Student: The site on this phasin protein from Spirosoma endophyticum mixes greasy and charged side chains along its helices. How can a 74-residue minibinder cover the former without stranding the latter?

Target: MDTTLNSIHMKNVRVGNHPFMDQSLIAKINSANVALQQLQPINGPTALIVSYVQIKTFCLDLLQANPDNPSFIQAFDMLNEANWKIASPMLDFYESKRVKSYQEAFSQLKATTQAAVTVLTQ

Starting binder: ELLKFLRSKEGTRKFYKIFSSSSVEDFKKLLDKIDFDSKEEYFSVFKVILINLLGVGNFEAFEQLLKIYKEKRA

The two are predicted to dock like this:
């Protein structure tokens, strides 16, 4: 009678049709996050945005396969909000090399992306 | 109104696919088709397009449209 309760584990919960696809996506997210951790403002904004977009895209794939997963919803919402909070300082840097707000925006995008990965993998 | 929608969660989700797969020409036609109230609104919408291209990683369209944006602002 307790079979339903015993089958529920964070690692073993299936929501989509392809459980190995979810594990593969999480592995790709973790790999992109390792690359992200090594980036510094001196490297410029493009490499950070590439890692951010990779993680956001894999997060969207997870969410599309598991549309009711609260952690995937939360992580995608965090990543989507980051686009709007920090995109203007990033665009200013591409446009005019304005440094003053760029370093803060870089750090915020990096930190928010790392926090979203933590939400996805907990 | 349009800017608010494009910046919202719903607007971003709805247009994610469009920004990731559309060409520079598609966005140029869109900008020419809209009857903007002012140059300020035109450039604000143009800037929103650029921000979304970065957010989905469409760097090819971003770079080309950024050049056009800079030329028109100059």
């Amino acid at each position: 009678m307790d079979t339903t309760l015993n089958s529920i584990h964070m690692k073993n919960v299936r929501v989509g049709n392809h459980p190995f696809m979810d594990q593969s996506l999480i592995a790709k997210i973790n790999s992109a996050n390792v690359a992200l951790q090594q980036l510094q403002p001196i490297n410029g904004p493009t490499a950070l945005i590439v890692s951010y977009v990779q993680i956001k895209t894999f997060c969207l794939d997870l969410l599309q396969a598991n549309p009711d997963n609260p952690s995937f919803i939360q992580a995608f919402d965090m990543l989507n909000e980051a686009n709007w909070k920090i995109a203007s300082p990033m665009l200013d840097f591409y446009e005019s090399k304005r440094v003053k707000s760029y370093q803060e925006a870089f750090s915020q995008l990096k930190a928010t992306t790392q926090a979203a990965v933590t939400v996805l993998t907990q | 109104e349009l800017l608010k929608f494009l910046r919202s969660k719903e607007g971003t989700r709805k247009f994610y696919k469009i920004f990731s797969s559309s060409s520079v020409e598609d966005f140029k036609k869109l900008l020419d088709k809209i009857d903007f109230d002012s140059k300020e609104e035109y450039f604000s919408v143009f800037k929103v397009i650029l921000i979304n291209l970065l957010g989905v990683g469409n760097f090819e369209a971003f770079e080309q449209l950024l050049k056009i944006y800079k030329e028109k602002r100059a």

Tutor: Each substitution is judged against the template, the best design so far. All structures and outcomes here are predictions, with no binding measurements behind them.

Student: The binder's Val48 rests on the target's Trp84. Would Val48→Leu be preferred over the template?

Tutor: No, the template is predicted to bind better. The candidate has no reliable pose; perhaps leucine is too long here.

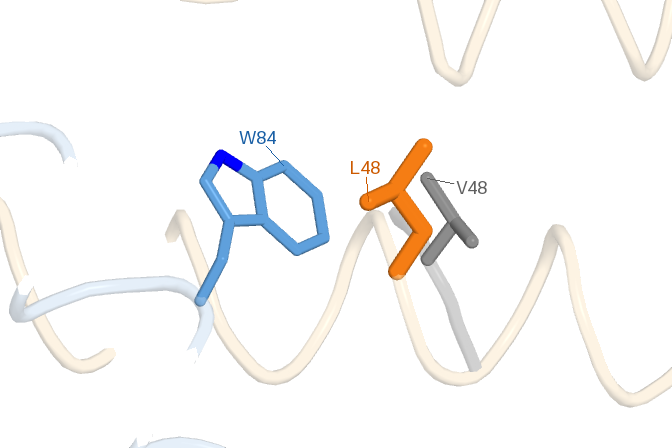
Val48→Leu overlaid on the template's pose near Trp84, with the old side chain gray, the new orange and the target blue. These views use one predicted model apiece and draw its polar contacts as dashes; the discussion ignores those that don't recur across predictions.

Student: Lys70 lies against the target's Glu95. Could Lys70→Arg weaken the interaction?

Tutor: Unlikely; predicted binding stays similar. Arginine keeps the positive charge, but its pose is uncertain, so the template stands.

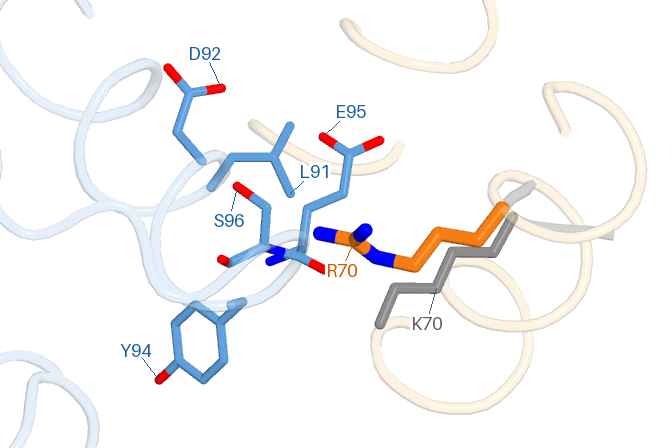
Lys70→Arg overlaid on the template's pose near target Tyr94 and Glu95.

Student: Ile51 contacts the target's Trp84 and Ala87. Say we engineer Ile51→Glu: gain, loss or no real change?

Tutor: No real change is predicted, so isoleucine stays. Glutamate keeps both contacts, perhaps through its nonpolar stem, and its backbone hydrogen-bonds to target Asn83.

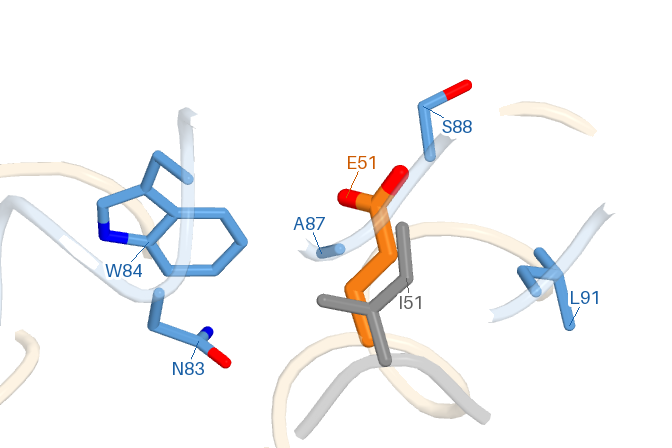
Ile51→Glu with target Asn83, Trp84 and Ala87.

Student: Leu6 grazes the target's Trp84, Leu54 meets its Tyr94, and Lys70 its Glu95. Does Leu6→Lys + Leu54→Ile + Lys70→Phe improve binding?

Tutor: No, predicted binding worsens. No dependable pose emerges, and no single substitution can be blamed.

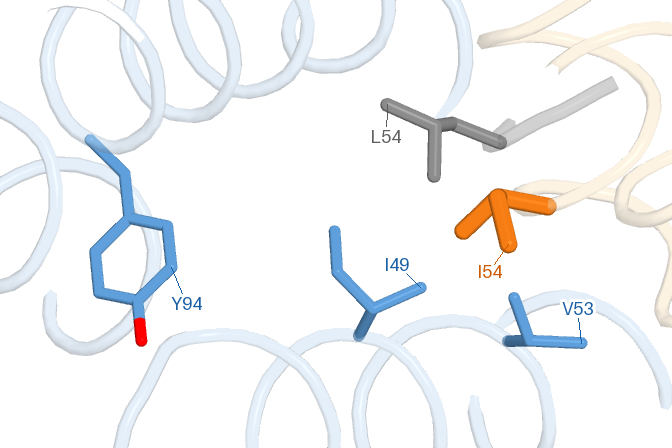
Leu54→Ile with target Ile49, Val53 and Tyr94.

Student: Would Leu54→Lys alone, at that Tyr94 contact, be preferred?

Tutor: No, the predictions favor the template. The pose is unresolved, but a charge plausibly suits this hydrophobic patch poorly.

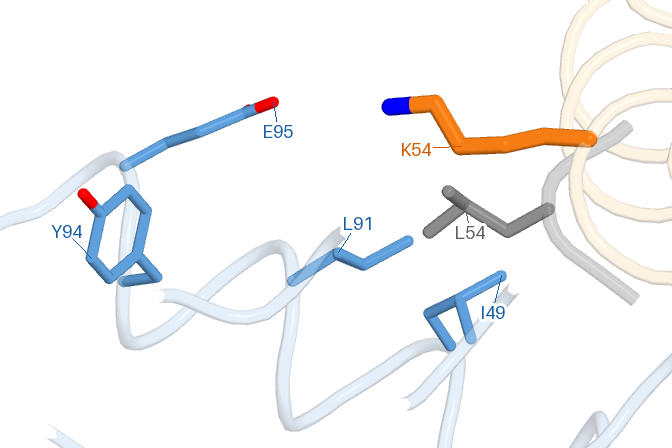
Leu54→Lys with target Ile49, Leu91 and Tyr94.

Student: Thr12 touches the target's Asn80, Val56 brushes its Val53, and Phe59 covers its Ile49 and Val50. Could Thr12→Gly + Val56→Ser + Phe59→Ile weaken the interaction?

Tutor: Unlikely; predicted binding strengthens, making this the template. Gly12 and Ser56 hardly touch the target, and Ile59 shifts to its Thr46. The binder's Arg13 gains target Phe76, while Tyr16 gains target Lys56 and a hydrogen bond to Val53's backbone. Smaller side chains may let the binder settle closer, though the credit cannot be divided.

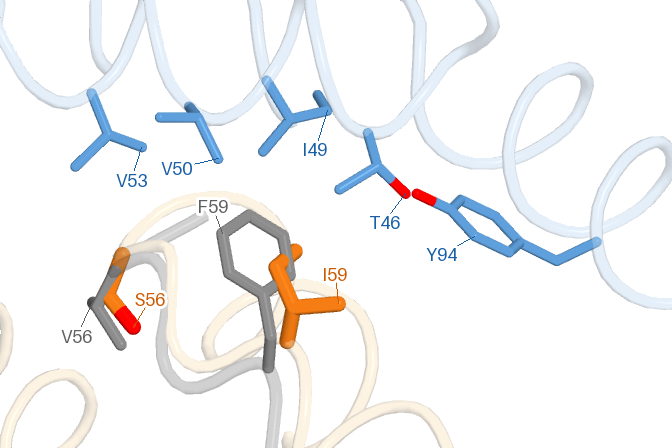
Phe59→Ile + Val56→Ser with target Thr46, Ile49, Val50 and Val53.

Student: Arg13 also forms a salt bridge with the target's Asp77, Leu50 skims its Leu91, and Leu66 meets its Tyr94. What about Arg13→Tyr + Leu50→Tyr + Leu66→Lys: gain, loss or neither?

Tutor: A large predicted loss, with no trustworthy pose. Removing the salt bridge or putting charge beside Tyr94 could each contribute.

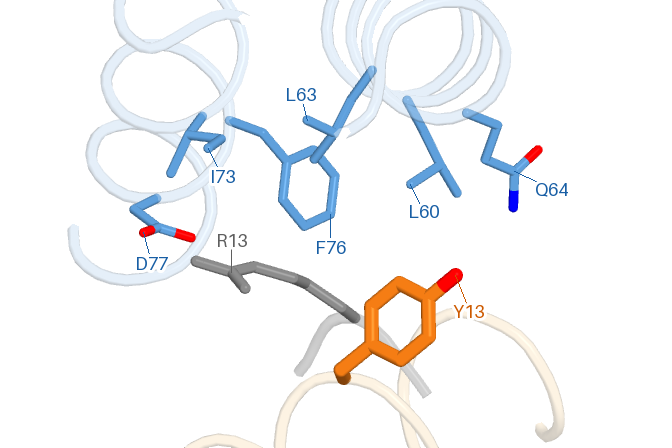
Arg13→Tyr overlaid on the template's pose near target Phe76 and Asp77.

Student: Tyr16 lies against the target's Lys56, Thr57 and Leu60, hydrogen-bonding to Thr57 and the Val53 backbone. Does Tyr16→His improve binding?

Tutor: Yes, greatly in the prediction, and it becomes the template. Histidine keeps Lys56, Leu60 and the Thr57 hydrogen bond but drops the Val53 bond. The smaller polar ring may fit better; the contacts alone don't explain so large a gain.

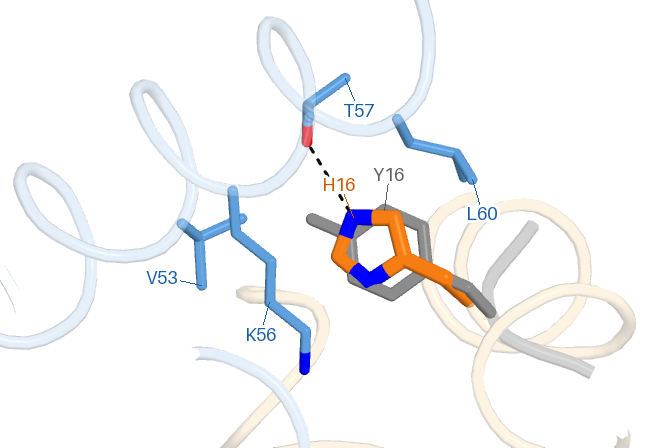
Tyr16→His with target Val53, Lys56, Thr57 and Leu60.

Student: Lys17 rests on the target's Leu60, pairs with its Asp61 and hydrogen-bonds to its Gln64. Would Lys17→Ser be preferred?

Tutor: No, the template is expected to bind far better. Serine makes no lasting contact, presumably lacking both the reach and the charge.

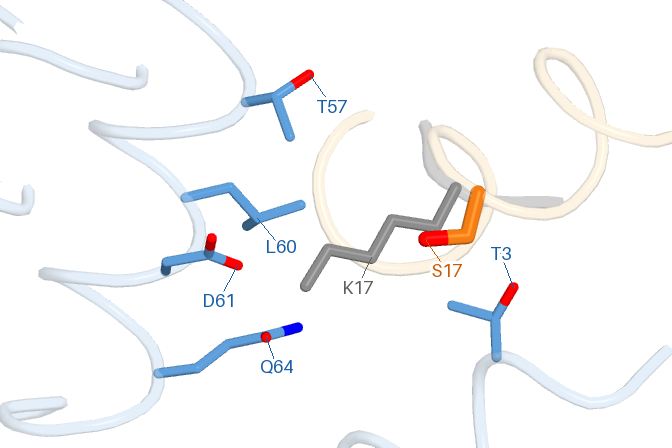
Lys17→Ser with target Leu60, Asp61 and Gln64.

Student: His16 bonds to the target's Thr57, Lys47 touches its Leu91, and Leu66 now its Glu95. Could His16→Tyr + Lys47→Phe + Leu66→Val weaken the interaction?

Tutor: Yes, predicted binding falls sharply, and the pose is uncertain. Restoring tyrosine is a likely contributor, given the earlier comparison at that position.

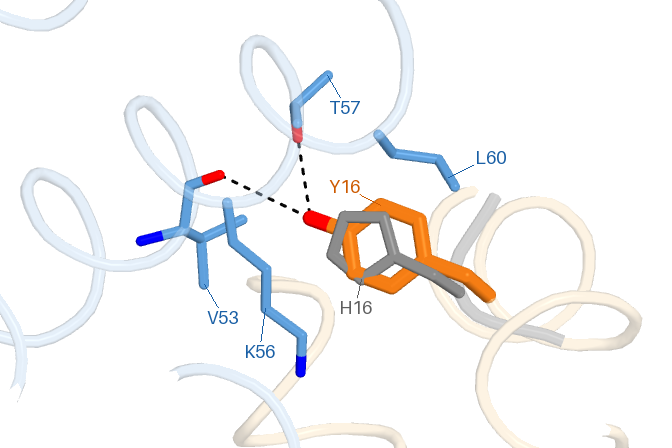
His16→Tyr with target Lys56, Thr57 and Leu60.

Student: Say we make only Lys47→Arg at that Leu91 contact. Gain, loss or no real change?

Tutor: A predicted loss. Arginine still touches Leu91 and keeps the charge, so the contacts leave this unexplained.

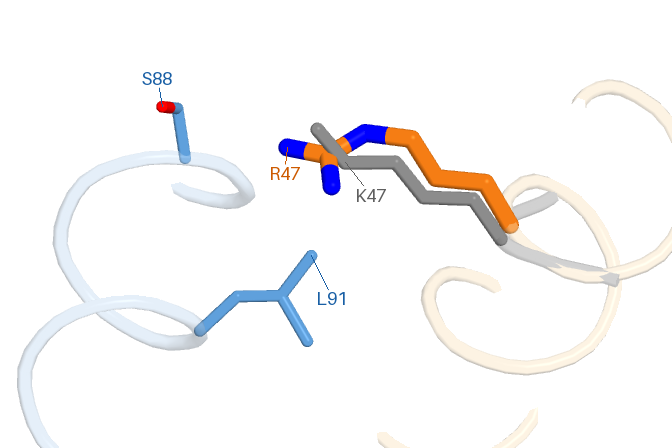
Lys47→Arg with target Ser88 and Leu91.

Student: Gly12 skims the target's Phe76 and Asn80, Ser56 skims its Val53, and Ile59 meets its Thr46. Does Gly12→Thr + Ser56→Val + Ile59→Phe improve binding?

Tutor: No, predicted binding is much worse. The original contacts return, and the binder's Lys9 gains a salt bridge to target Asp77. However, His16 loses target Lys56 and the Thr57 bond, and Lys17 loses Leu60. The bulkier trio seems to unseat the binder's second helix.

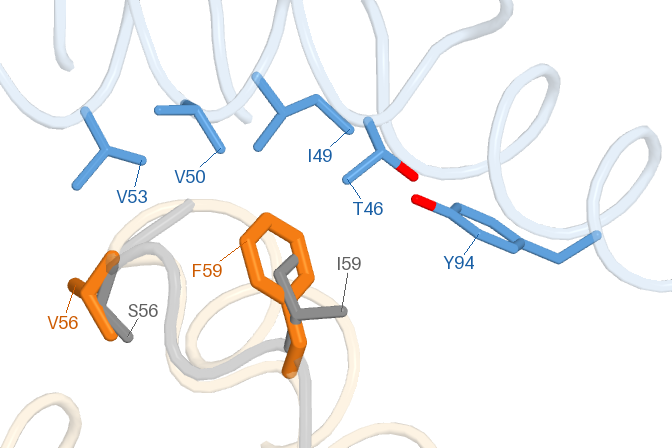
Ile59→Phe + Ser56→Val with target Thr46, Ile49, Val50 and Val53.

Student: Gly55's backbone hydrogen-bonds to the target's Lys56. Would Gly55→Ser be preferred?

Tutor: No, the template is predicted to bind far better. With no reliable pose, the reason is tentative: this close approach may leave no room for a side chain.

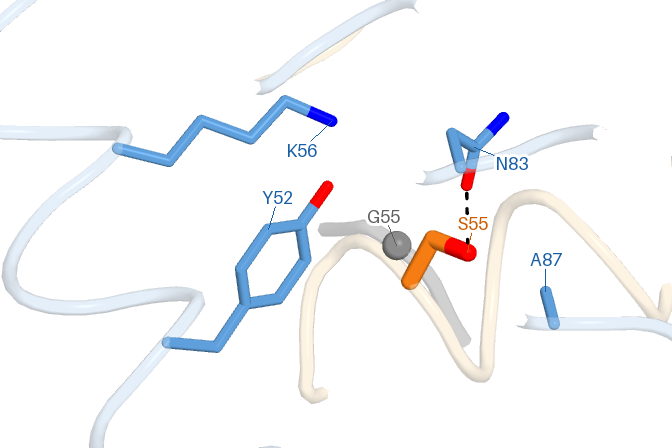
Gly55→Ser with target Tyr52, Lys56, Asn83 and Ala87.

Student: Phe62 sits against the target's Leu91 and Tyr94. Could Phe62→Trp weaken the interaction?

Tutor: Yes, a weakening is predicted. Tryptophan keeps Leu91 but loses Tyr94. The binder's Leu54 also leaves Tyr94 for target Ser88 and Leu91, suggesting that the larger ring displaces its neighbors.

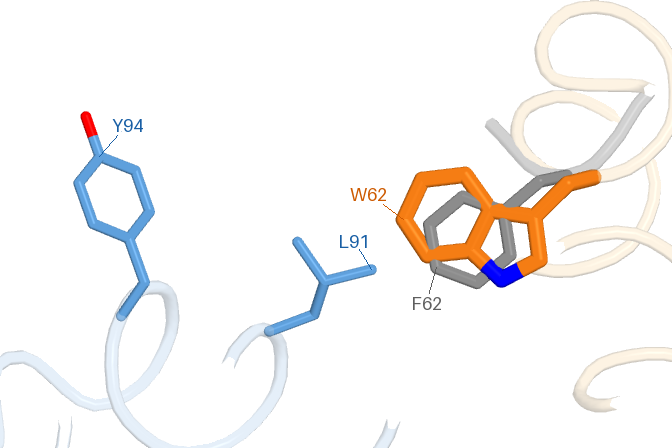
Phe62→Trp with target Leu91 and Tyr94.

Student: Phe15 has no steady contact with the target. Say we engineer Phe15→Leu: gain, loss or neither?

Tutor: A predicted gain, and it becomes the template. Leucine makes no steady contact either, but the binder's Ile59 now reaches target Ile49. The effect may be indirect, through the binder's own packing.

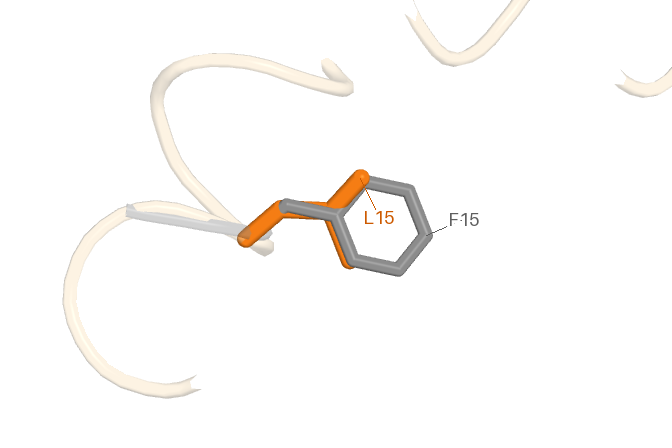
Phe15→Leu, with no target residue near enough to draw.

Student: Lys9 touches the target's Asp77, Lys33 has no regular partner, and Val48 meets its Trp84. Does Lys9→Pro + Lys33→Ser + Val48→Leu improve binding?

Tutor: No, predicted binding drops steeply. Pro9 and Leu48 keep those partners, but His16 loses target Lys56, and Lys17 loses Leu60 and Asp61. Proline may distort the second helix, though Val48→Leu was already unfavorable alone.

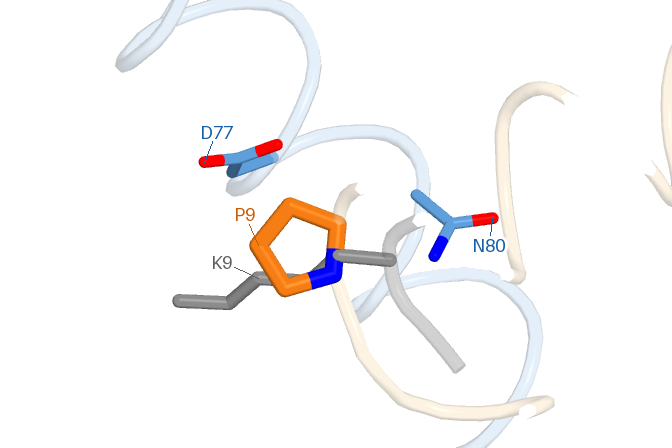
Lys9→Pro with target Asp77 and Asn80.

Student: Gly57, in a binder loop, brushes the target's Ile49 and Val53. Would Gly57→Asn be preferred?

Tutor: No, the template is predicted to bind much better. Asparagine contacts target Val50 and Val53, while the binder's Ile59 loses Thr46 and Ile49. The added polar side chain may push the loop off this greasy patch.

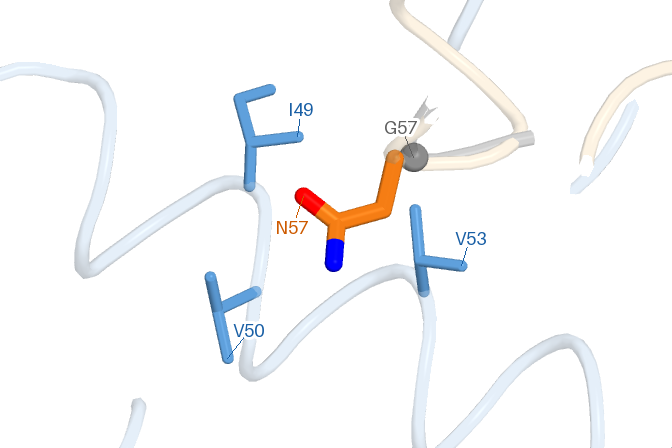
Gly57→Asn with target Ile49, Val50 and Val53.

Student: Which design comes out best overall?

Tutor: The one carrying Thr12→Gly + Phe15→Leu + Tyr16→His + Val56→Ser + Phe59→Ile. It is predicted to bind far better than the start, with a confidently modelled interface.

Final binder: ELLKFLRSKEGGRKLHKIFSSSSVEDFKKLLDKIDFDSKEEYFSVFKVILINLLGSGNIEAFEQLLKIYKEKRA

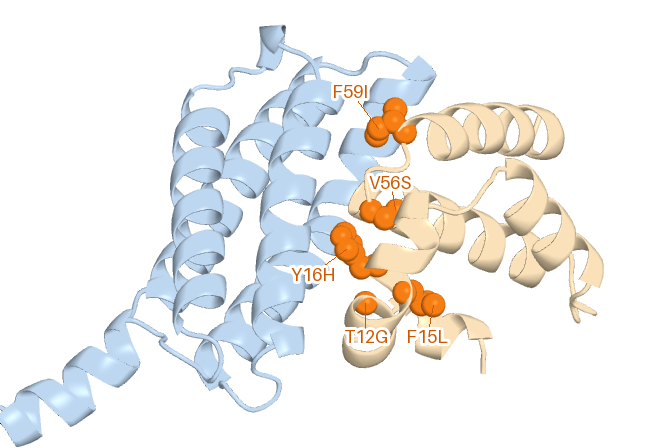
The final complex, with the target pale blue, the binder pale orange and side chains changed from the start as orange spheres.

Student: So what does this target want from a binder?

Tutor: On the polar side, the predictions favor compact His16 bonding to target Thr57 and a long, positive Lys17 spanning target Leu60, Asp61 and Gln64. Arg13 likewise pairs with target Asp77, though it is never varied alone.

On the greasy side, they favor moderately sized hydrophobic residues: Val48 and Ile51 on target Trp84, Leu54 and Phe62 around target Tyr94, and Ile59 on target Thr46 and Ile49. Position 51 also tolerates glutamate. Within the binder, they prefer leucine at 15, glycine at 55 and 57, and Gly12, Ser56 and Ile59 as a set.

They argue against extra bulk at binder positions 16, 47, 48 and 62, lysine at 54, a short side chain at 17, and giving up either glycine at 55 or 57.